# Varying a minibinder against an IrrE N-terminal-like domain

The surface covered by this binder was a small sheet of strands and its neighbouring loops, with an open backbone edge, a patch of aliphatic and tyrosine side chains, and charged groups around them. It belonged to the target, an IrrE N-terminal-like domain-containing protein from Thermoanaerobacteraceae. All structures and binding effects described here were computed rather than measured.

Target sequence, possibly a single domain of the protein: MQLLVYTKDEIQKITKKLIKRTNSANPFKIAENLNVNVIECDLGSILGYYKYHKRNKYIIINQNLDEALKLIVCSHELGHAVLHARVNTPYLTKFTLFSENRIEKDANIFAMYVLQHLGKWNYYVFINILKLPETIIELDREALL

Starting binder, 85 residues long: MEPFRINLSFEGAVIWMIKIIIALNARPGETSEEFLKRHPEIGKVVDQIMETLKELKAKGNKSDELKKKALRLLDKFIALVDELN

Computed backbone of the complex, before any changes:
Amino acid sequence: MQLLVYTKDEIQKITKKLIKRTNSANPFKIAENLNVNVIECDLGSILGYYKYHKRNKYIIINQNLDEALKLIVCSHELGHAVLHARVNTPYLTKFTLFSENRIEKDANIFAMYVLQHLGKWNYYVFINILKLPETIIELDREALL
Amino acid sequence: MEPFRINLSFEGAVIWMIKIIIALNARPGETSEEFLKRHPEIGKVVDQIMETLKELKAKGNKSDELKKKALRLLDKFIALVDELN
């Protein structure tokens, strides 16, 4: 069972380990290194979809998203694959991306740390372009600087 | 070097997941059809998924509502298969 309680610091340590192991902060490359199946198709208004069955992990990303949003969605779904592997969540929309429930919040914190290591993601982008809740970002403000 | 990504149609992605999950739970030598007959509740959900995909195709693969329905049914399929063990 992977219903573990994660602190922000624990998530940060996990992301650092994955990035070091993969020698990349690209979430698609991290997923490949972890044998996570990544599929792109036309999902309409749905951003992404993560599912788990018998040690097999599946990330489906909307092919119509621009590359910046694909990186965010992949990082978010990868958070589920790493932190909550056995918890099957419903599909991701723009409304559920901003969810404050614990599982979605952990995935967003994971995504934020991964994106920070890519070197072009910062507080301005998270707040103003991506419209992420400030409560998720404010705890990480000093790490971003 | 670009990380590995597979491009499939929506129908292809859904069917691909169904086939893999059945294969992981099927008995040696058992076909998908035989598996679904042995588990009629799961078979009914797969039938609903296939009908939804057929309706989606008839509407030019553009119905957001039908894509959402297909994914909810896929969630139900996975949950039922998980209950087998």

The binder laid a short strand along the sheet's edge and rested its first and fourth helices against the adjoining surface. Each step mutated the best design so far, called the parent sequence, and was compared with it.

Step 1. The K68V variant showed poorer predicted binding. In the binder's fourth helix, K68 had rested against the target's I46 and Y91. Valine may have been too short to reach them, and it suits helices less well, but the variant could not be placed reliably.

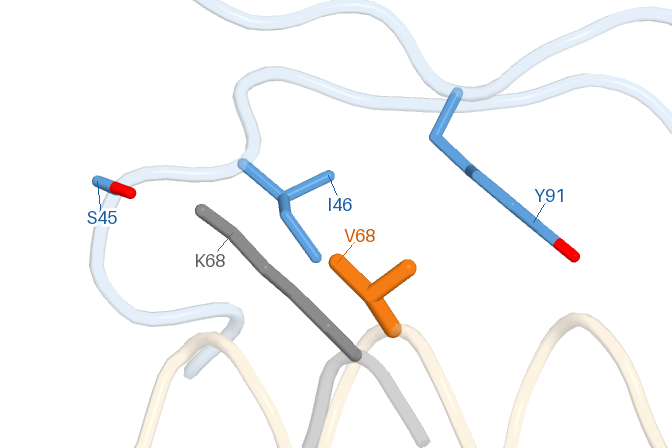
K68V beside target residues S45, I46 and Y91, with the old side chain in gray, the new one in orange and the target's residues in blue. Throughout, dashed lines are the polar contacts of just the one model drawn; only those that persist from model to model count as bonds in the text.

Step 2. The W16L variant's predicted affinity for the target decreased. W16, in the binder's first helix, had spread across the target's N37, I39 and Y58. No dependable structure emerged, though leucine would probably cover less of that patch than tryptophan's broad rings.

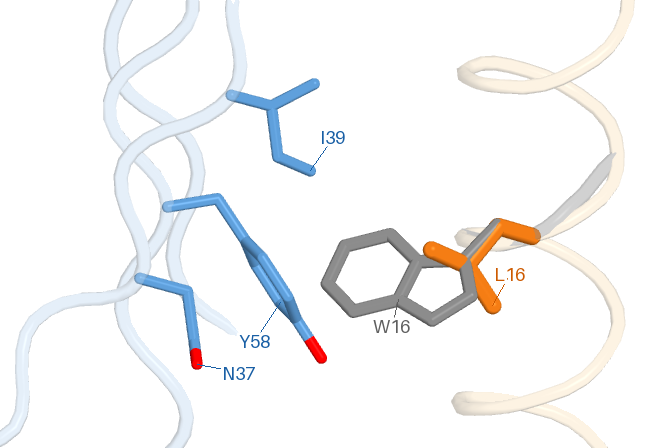
W16L with target residues N37, I39 and Y58.

Step 3. The model suggested that L8V left affinity lower than before. Just past the binder's strand, L8 had leaned on the target's I39 and made a backbone hydrogen bond with its E40. The new arrangement was uncertain, but the shorter valine may have struggled to satisfy both contacts.

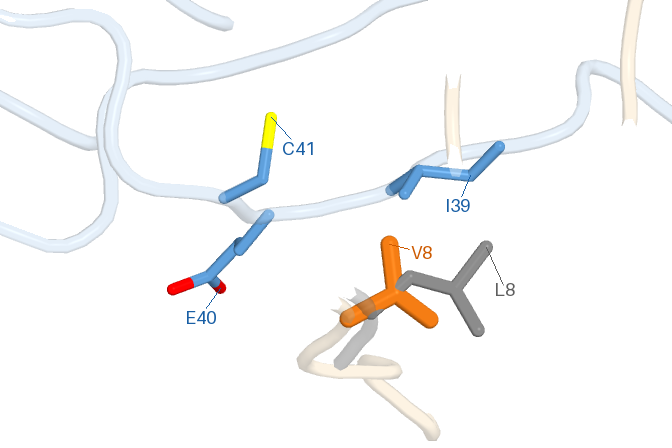
L8V with target residues I39, E40 and C41.

Step 4. Versus the parent sequence, N7T was predicted to bind better, and it was carried forward. Both side chains only grazed the target's E40 and Q63, and the binder's I6 lost a backbone hydrogen bond to the target's V38, so the contacts did not explain the gain. Threonine favors strands and may have steadied this one.

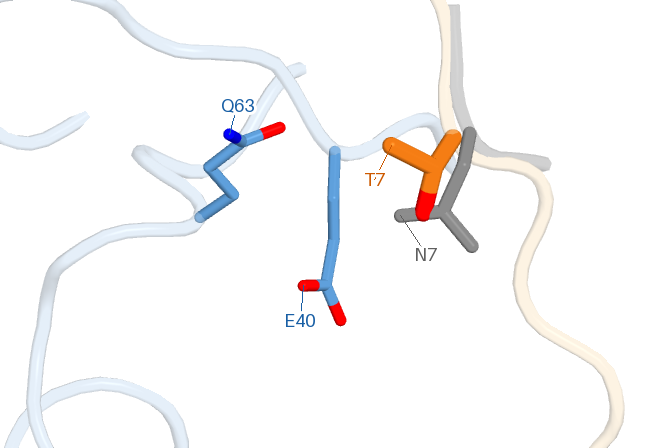
N7T with target residues E40 and Q63.

Step 5. The K68F variant showed weaker computed binding. In this parent, the lysine had hydrogen-bonded to the target's S45 besides touching its I46 and Y91. Phenylalanine's placement was unresolved. Since small and large hydrophobic replacements both lost ground, the site seemed to prefer a flexible chain with a polar tip.

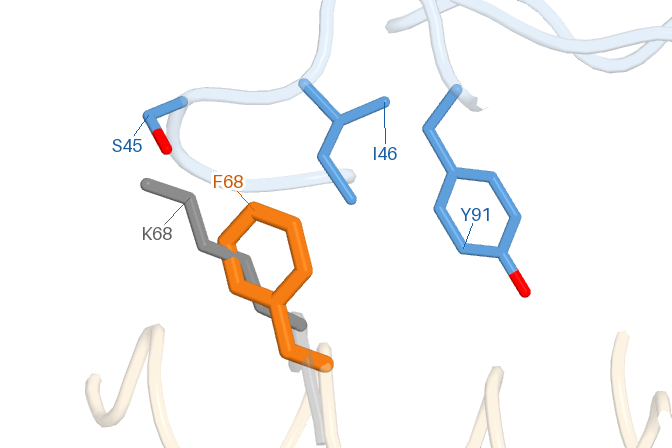
K68F with target residues S45, I46 and Y91.

Step 6. The expected affinity of I78E+D82N fell. Near the end of the fourth helix, the binder's I78 had lain against the target's K51, while binder D82 had hydrogen-bonded to target H53. Either contact could have suffered, but the modelled complex was unreliable and neither mutation was tried alone.

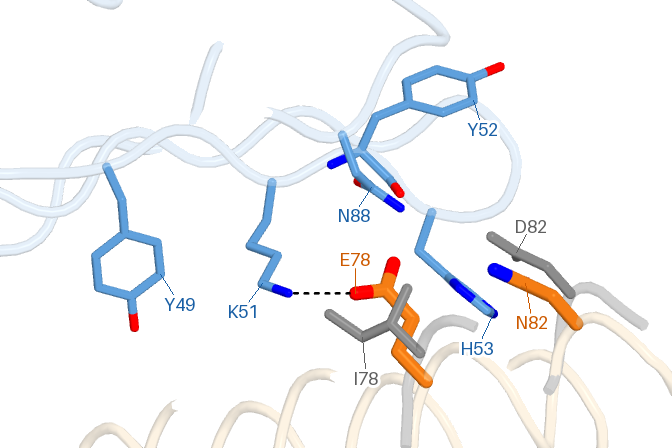
I78E+D82N with target residues Y49, K51, Y52, H53 and N88.

Step 7. The model put the affinity of L24Y far lower than before. L24, late in the binder's first helix, had touched the target's H53 and hydrogen-bonded through its backbone to the target's K54. A rigid tyrosine ring may have crowded this corner, although there was no trustworthy structure to check.

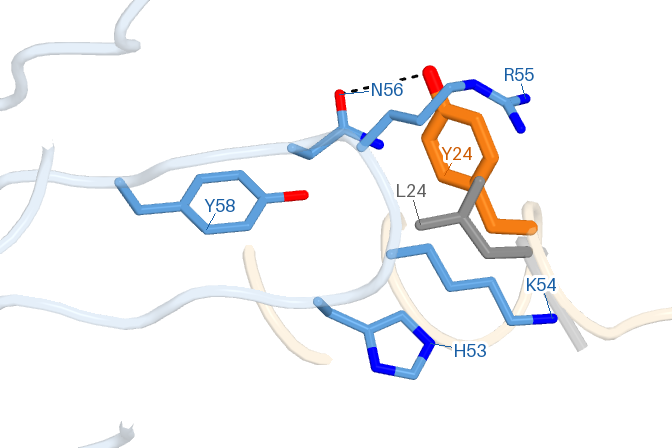
L24Y with target residues H53, K54, R55, N56 and Y58.

Step 8. Compared with the parent sequence, I21N was predicted to bind far worse. The binder's I21, one helical turn before L24, had also pressed against the target's H53. The variant found no convincing position on the target. Asparagine plausibly replaced a useful nonpolar surface with an amide that was costly to bury.

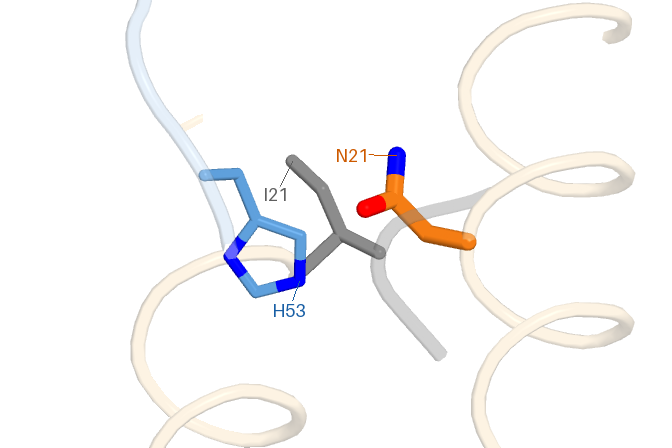
I21N with target residue H53.

Step 9. The I20H variant showed far better predicted binding and became the parent sequence. Isoleucine at this first-helix position had simply rested on the target's Y58. Histidine kept that contact and added a hydrogen bond, apparently suiting both the ring and the polar character of tyrosine. Nearby, binder residues M17, I21 and L24 gained contacts with the target's I60, Y58 and N56, respectively, suggesting that the helix sat more snugly.

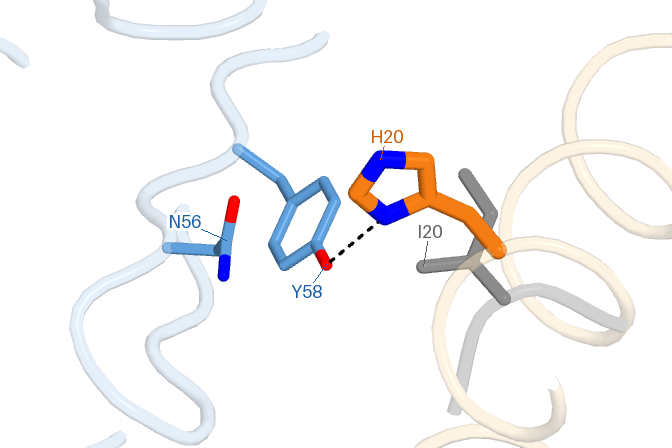
I20H with target residues N56 and Y58.

Step 10. The F4R+L71F variant's computed affinity was roughly maintained, and the parent sequence stayed in place. In the binder's opening loop, F4 had skimmed the target's E32, and arginine only brushed E32 and V38. In the fourth helix, phenylalanine kept leucine's contacts with the target's I46, Y49 and Y91 and also reached its L43 and I60. The patch seemed to have room for a ring, though the two mutations could have offset each other.

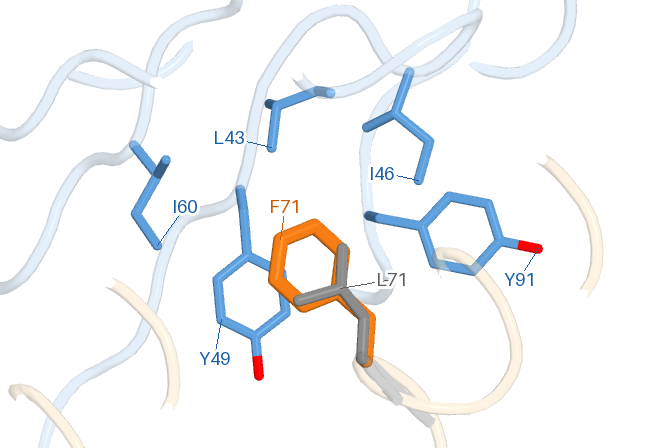
L71F with target residues L43, I46, Y49, I60 and Y91.

Step 11. The model suggested that I6G+I78V left affinity higher than before, and both mutations were kept. In this parent, the binder's I6 had made backbone hydrogen bonds with the target's V38 and E40, and glycine preserved them. Valine likewise retained the contact with the target's K51. The binder's opening residues shifted: P3 left target F28 and K29 for N35, F4 gained packing and a backbone hydrogen bond with target N37, and R5 stopped packing against target E40. That rearrangement may have helped, but neither mutation could be credited alone.

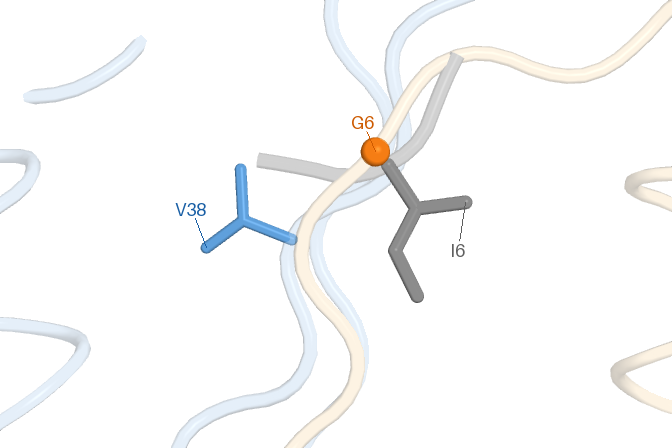
I6G with target residue V38.

Step 12. Against the parent sequence, L71R was expected to bind far worse. The leucine had nestled among the target's I46, Y49 and Y91, and the arginine variant could not be positioned with confidence. Since phenylalanine had been accommodated here, putting a charge into a hydrophobic patch was a likelier problem than bulk alone.

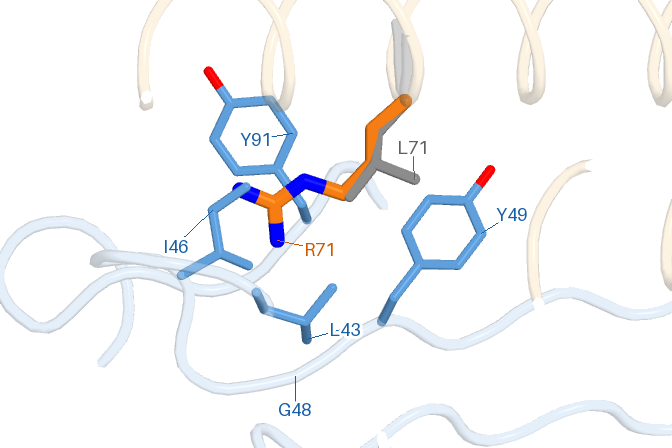
L71R laid onto the earlier design's pose, with target residues L43, I46, G48, Y49 and Y91.

Step 13. The T7K+M17L variant showed essentially unchanged predicted binding and was not adopted. On the binder's strand, lysine lay against the target's E40 as threonine had. In the first helix, methionine had reached the target's Y49, K51, Y58 and I60, whereas leucine met only Y58. The contacts did not explain why this loss cost so little. A positive charge near E40 might have compensated, though no salt bridge appeared.

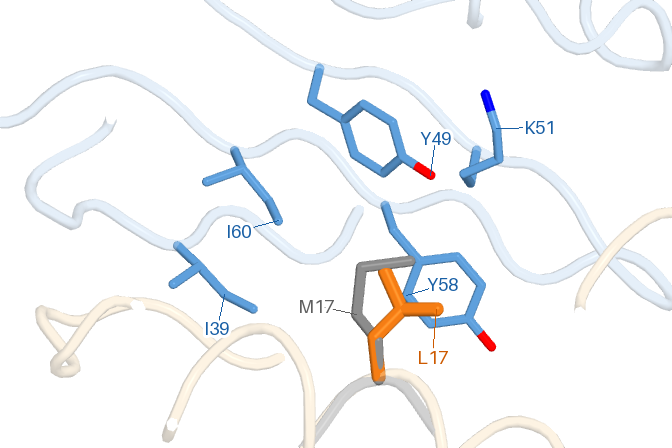
M17L with target residues I39, Y49, K51, Y58 and I60.

Step 14. The I21Y variant's modelled affinity dropped sharply. Tyrosine touched the target's H53 and Y58, just as isoleucine had. However, binder M17 lost contact with target Y49 and I60, and binder N25 no longer rested on target K54, although binder K68 gained a hydrogen bond to target S45. The larger ring may have unseated the first helix. Together with I21N, this pointed to a need for a compact, nonpolar side chain.

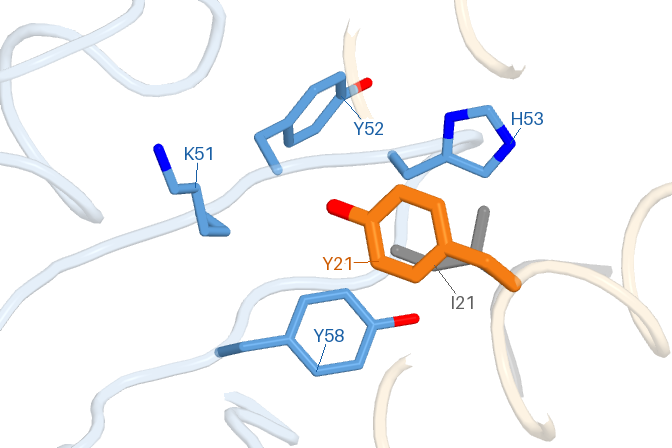
I21Y with target residues K51, Y52, H53 and Y58.

Step 15. According to the model, S9F+D75E left affinity far lower than before. The binder's loop position 9 hardly met the target's C41 with either side chain. In the fourth helix, binder D75 had made a hydrogen bond to target Y49 and a salt bridge with target K51. Glutamate touched both residues but made neither bond, and binder V78 also lost contact with K51. The extra carbon probably misplaced the carboxylate, although S9F could have contributed to the decline.

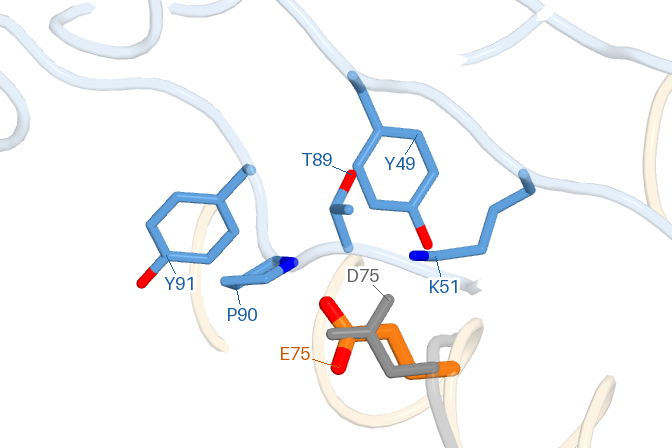
D75E with target residues Y49, K51, T89, P90 and Y91.

Step 16. Versus the parent sequence, K67H+R72Y was predicted to bind about equally well, and it was not kept. In the binder's fourth helix, histidine retained lysine's contact with the target's L43 but gave up a salt bridge with its D42 and a hydrogen bond to that residue's backbone. Binder R72 had only brushed target Y91, and tyrosine made no lasting contact. The bonds to D42 may have been worth little, unless R72Y masked their loss.

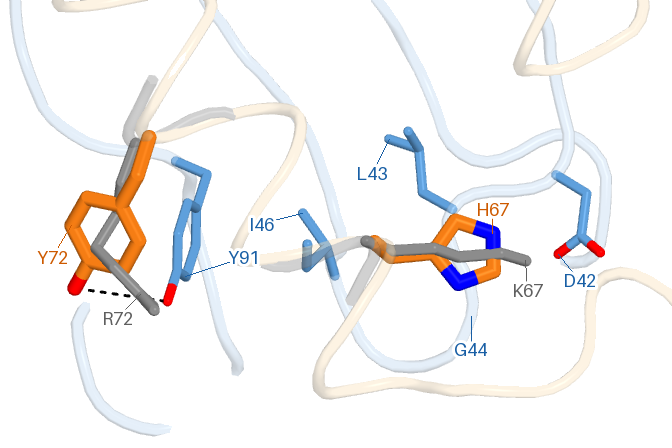
K67H+R72Y with target residues D42, L43, G44, I46 and Y91.

The best design overall carried I6G+N7T+I20H+I78V. It ranked far above the start in predicted binding, and its interface was modelled with confidence.

Final binder: MEPFRGTLSFEGAVIWMIKHIIALNARPGETSEEFLKRHPEIGKVVDQIMETLKELKAKGNKSDELKKKALRLLDKFVALVDELN

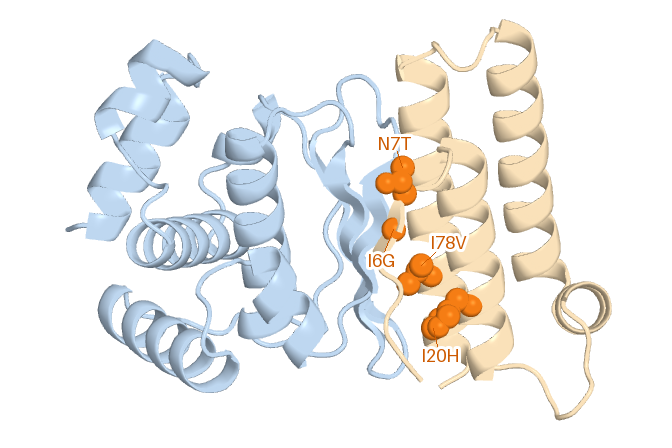
The whole final complex, with the target in pale blue, the binder in pale orange and the side chains that differ from the start as orange spheres.

For this target, the predictions favored a binder that paired its backbone with the target's V38 and E40, with threonine at binder position 7 and leucine at 8. In the first helix, they favored a broad aromatic at 16, a histidine at 20 able to hydrogen-bond to the target's Y58, and medium-sized aliphatic side chains at 21 and 24 against the target's H53. In the fourth helix, they favored lysine at 68 and a hydrophobic residue at 71. Support for glycine at 6, valine at 78 and an aspartate at 75 bridging the target's Y49 and K51 came only from paired mutations.

The predictions argued against smaller side chains at binder positions 8 and 16, tyrosine at 21 or 24, a polar amide at 21, hydrophobic replacements at 68 and a positive charge at 71.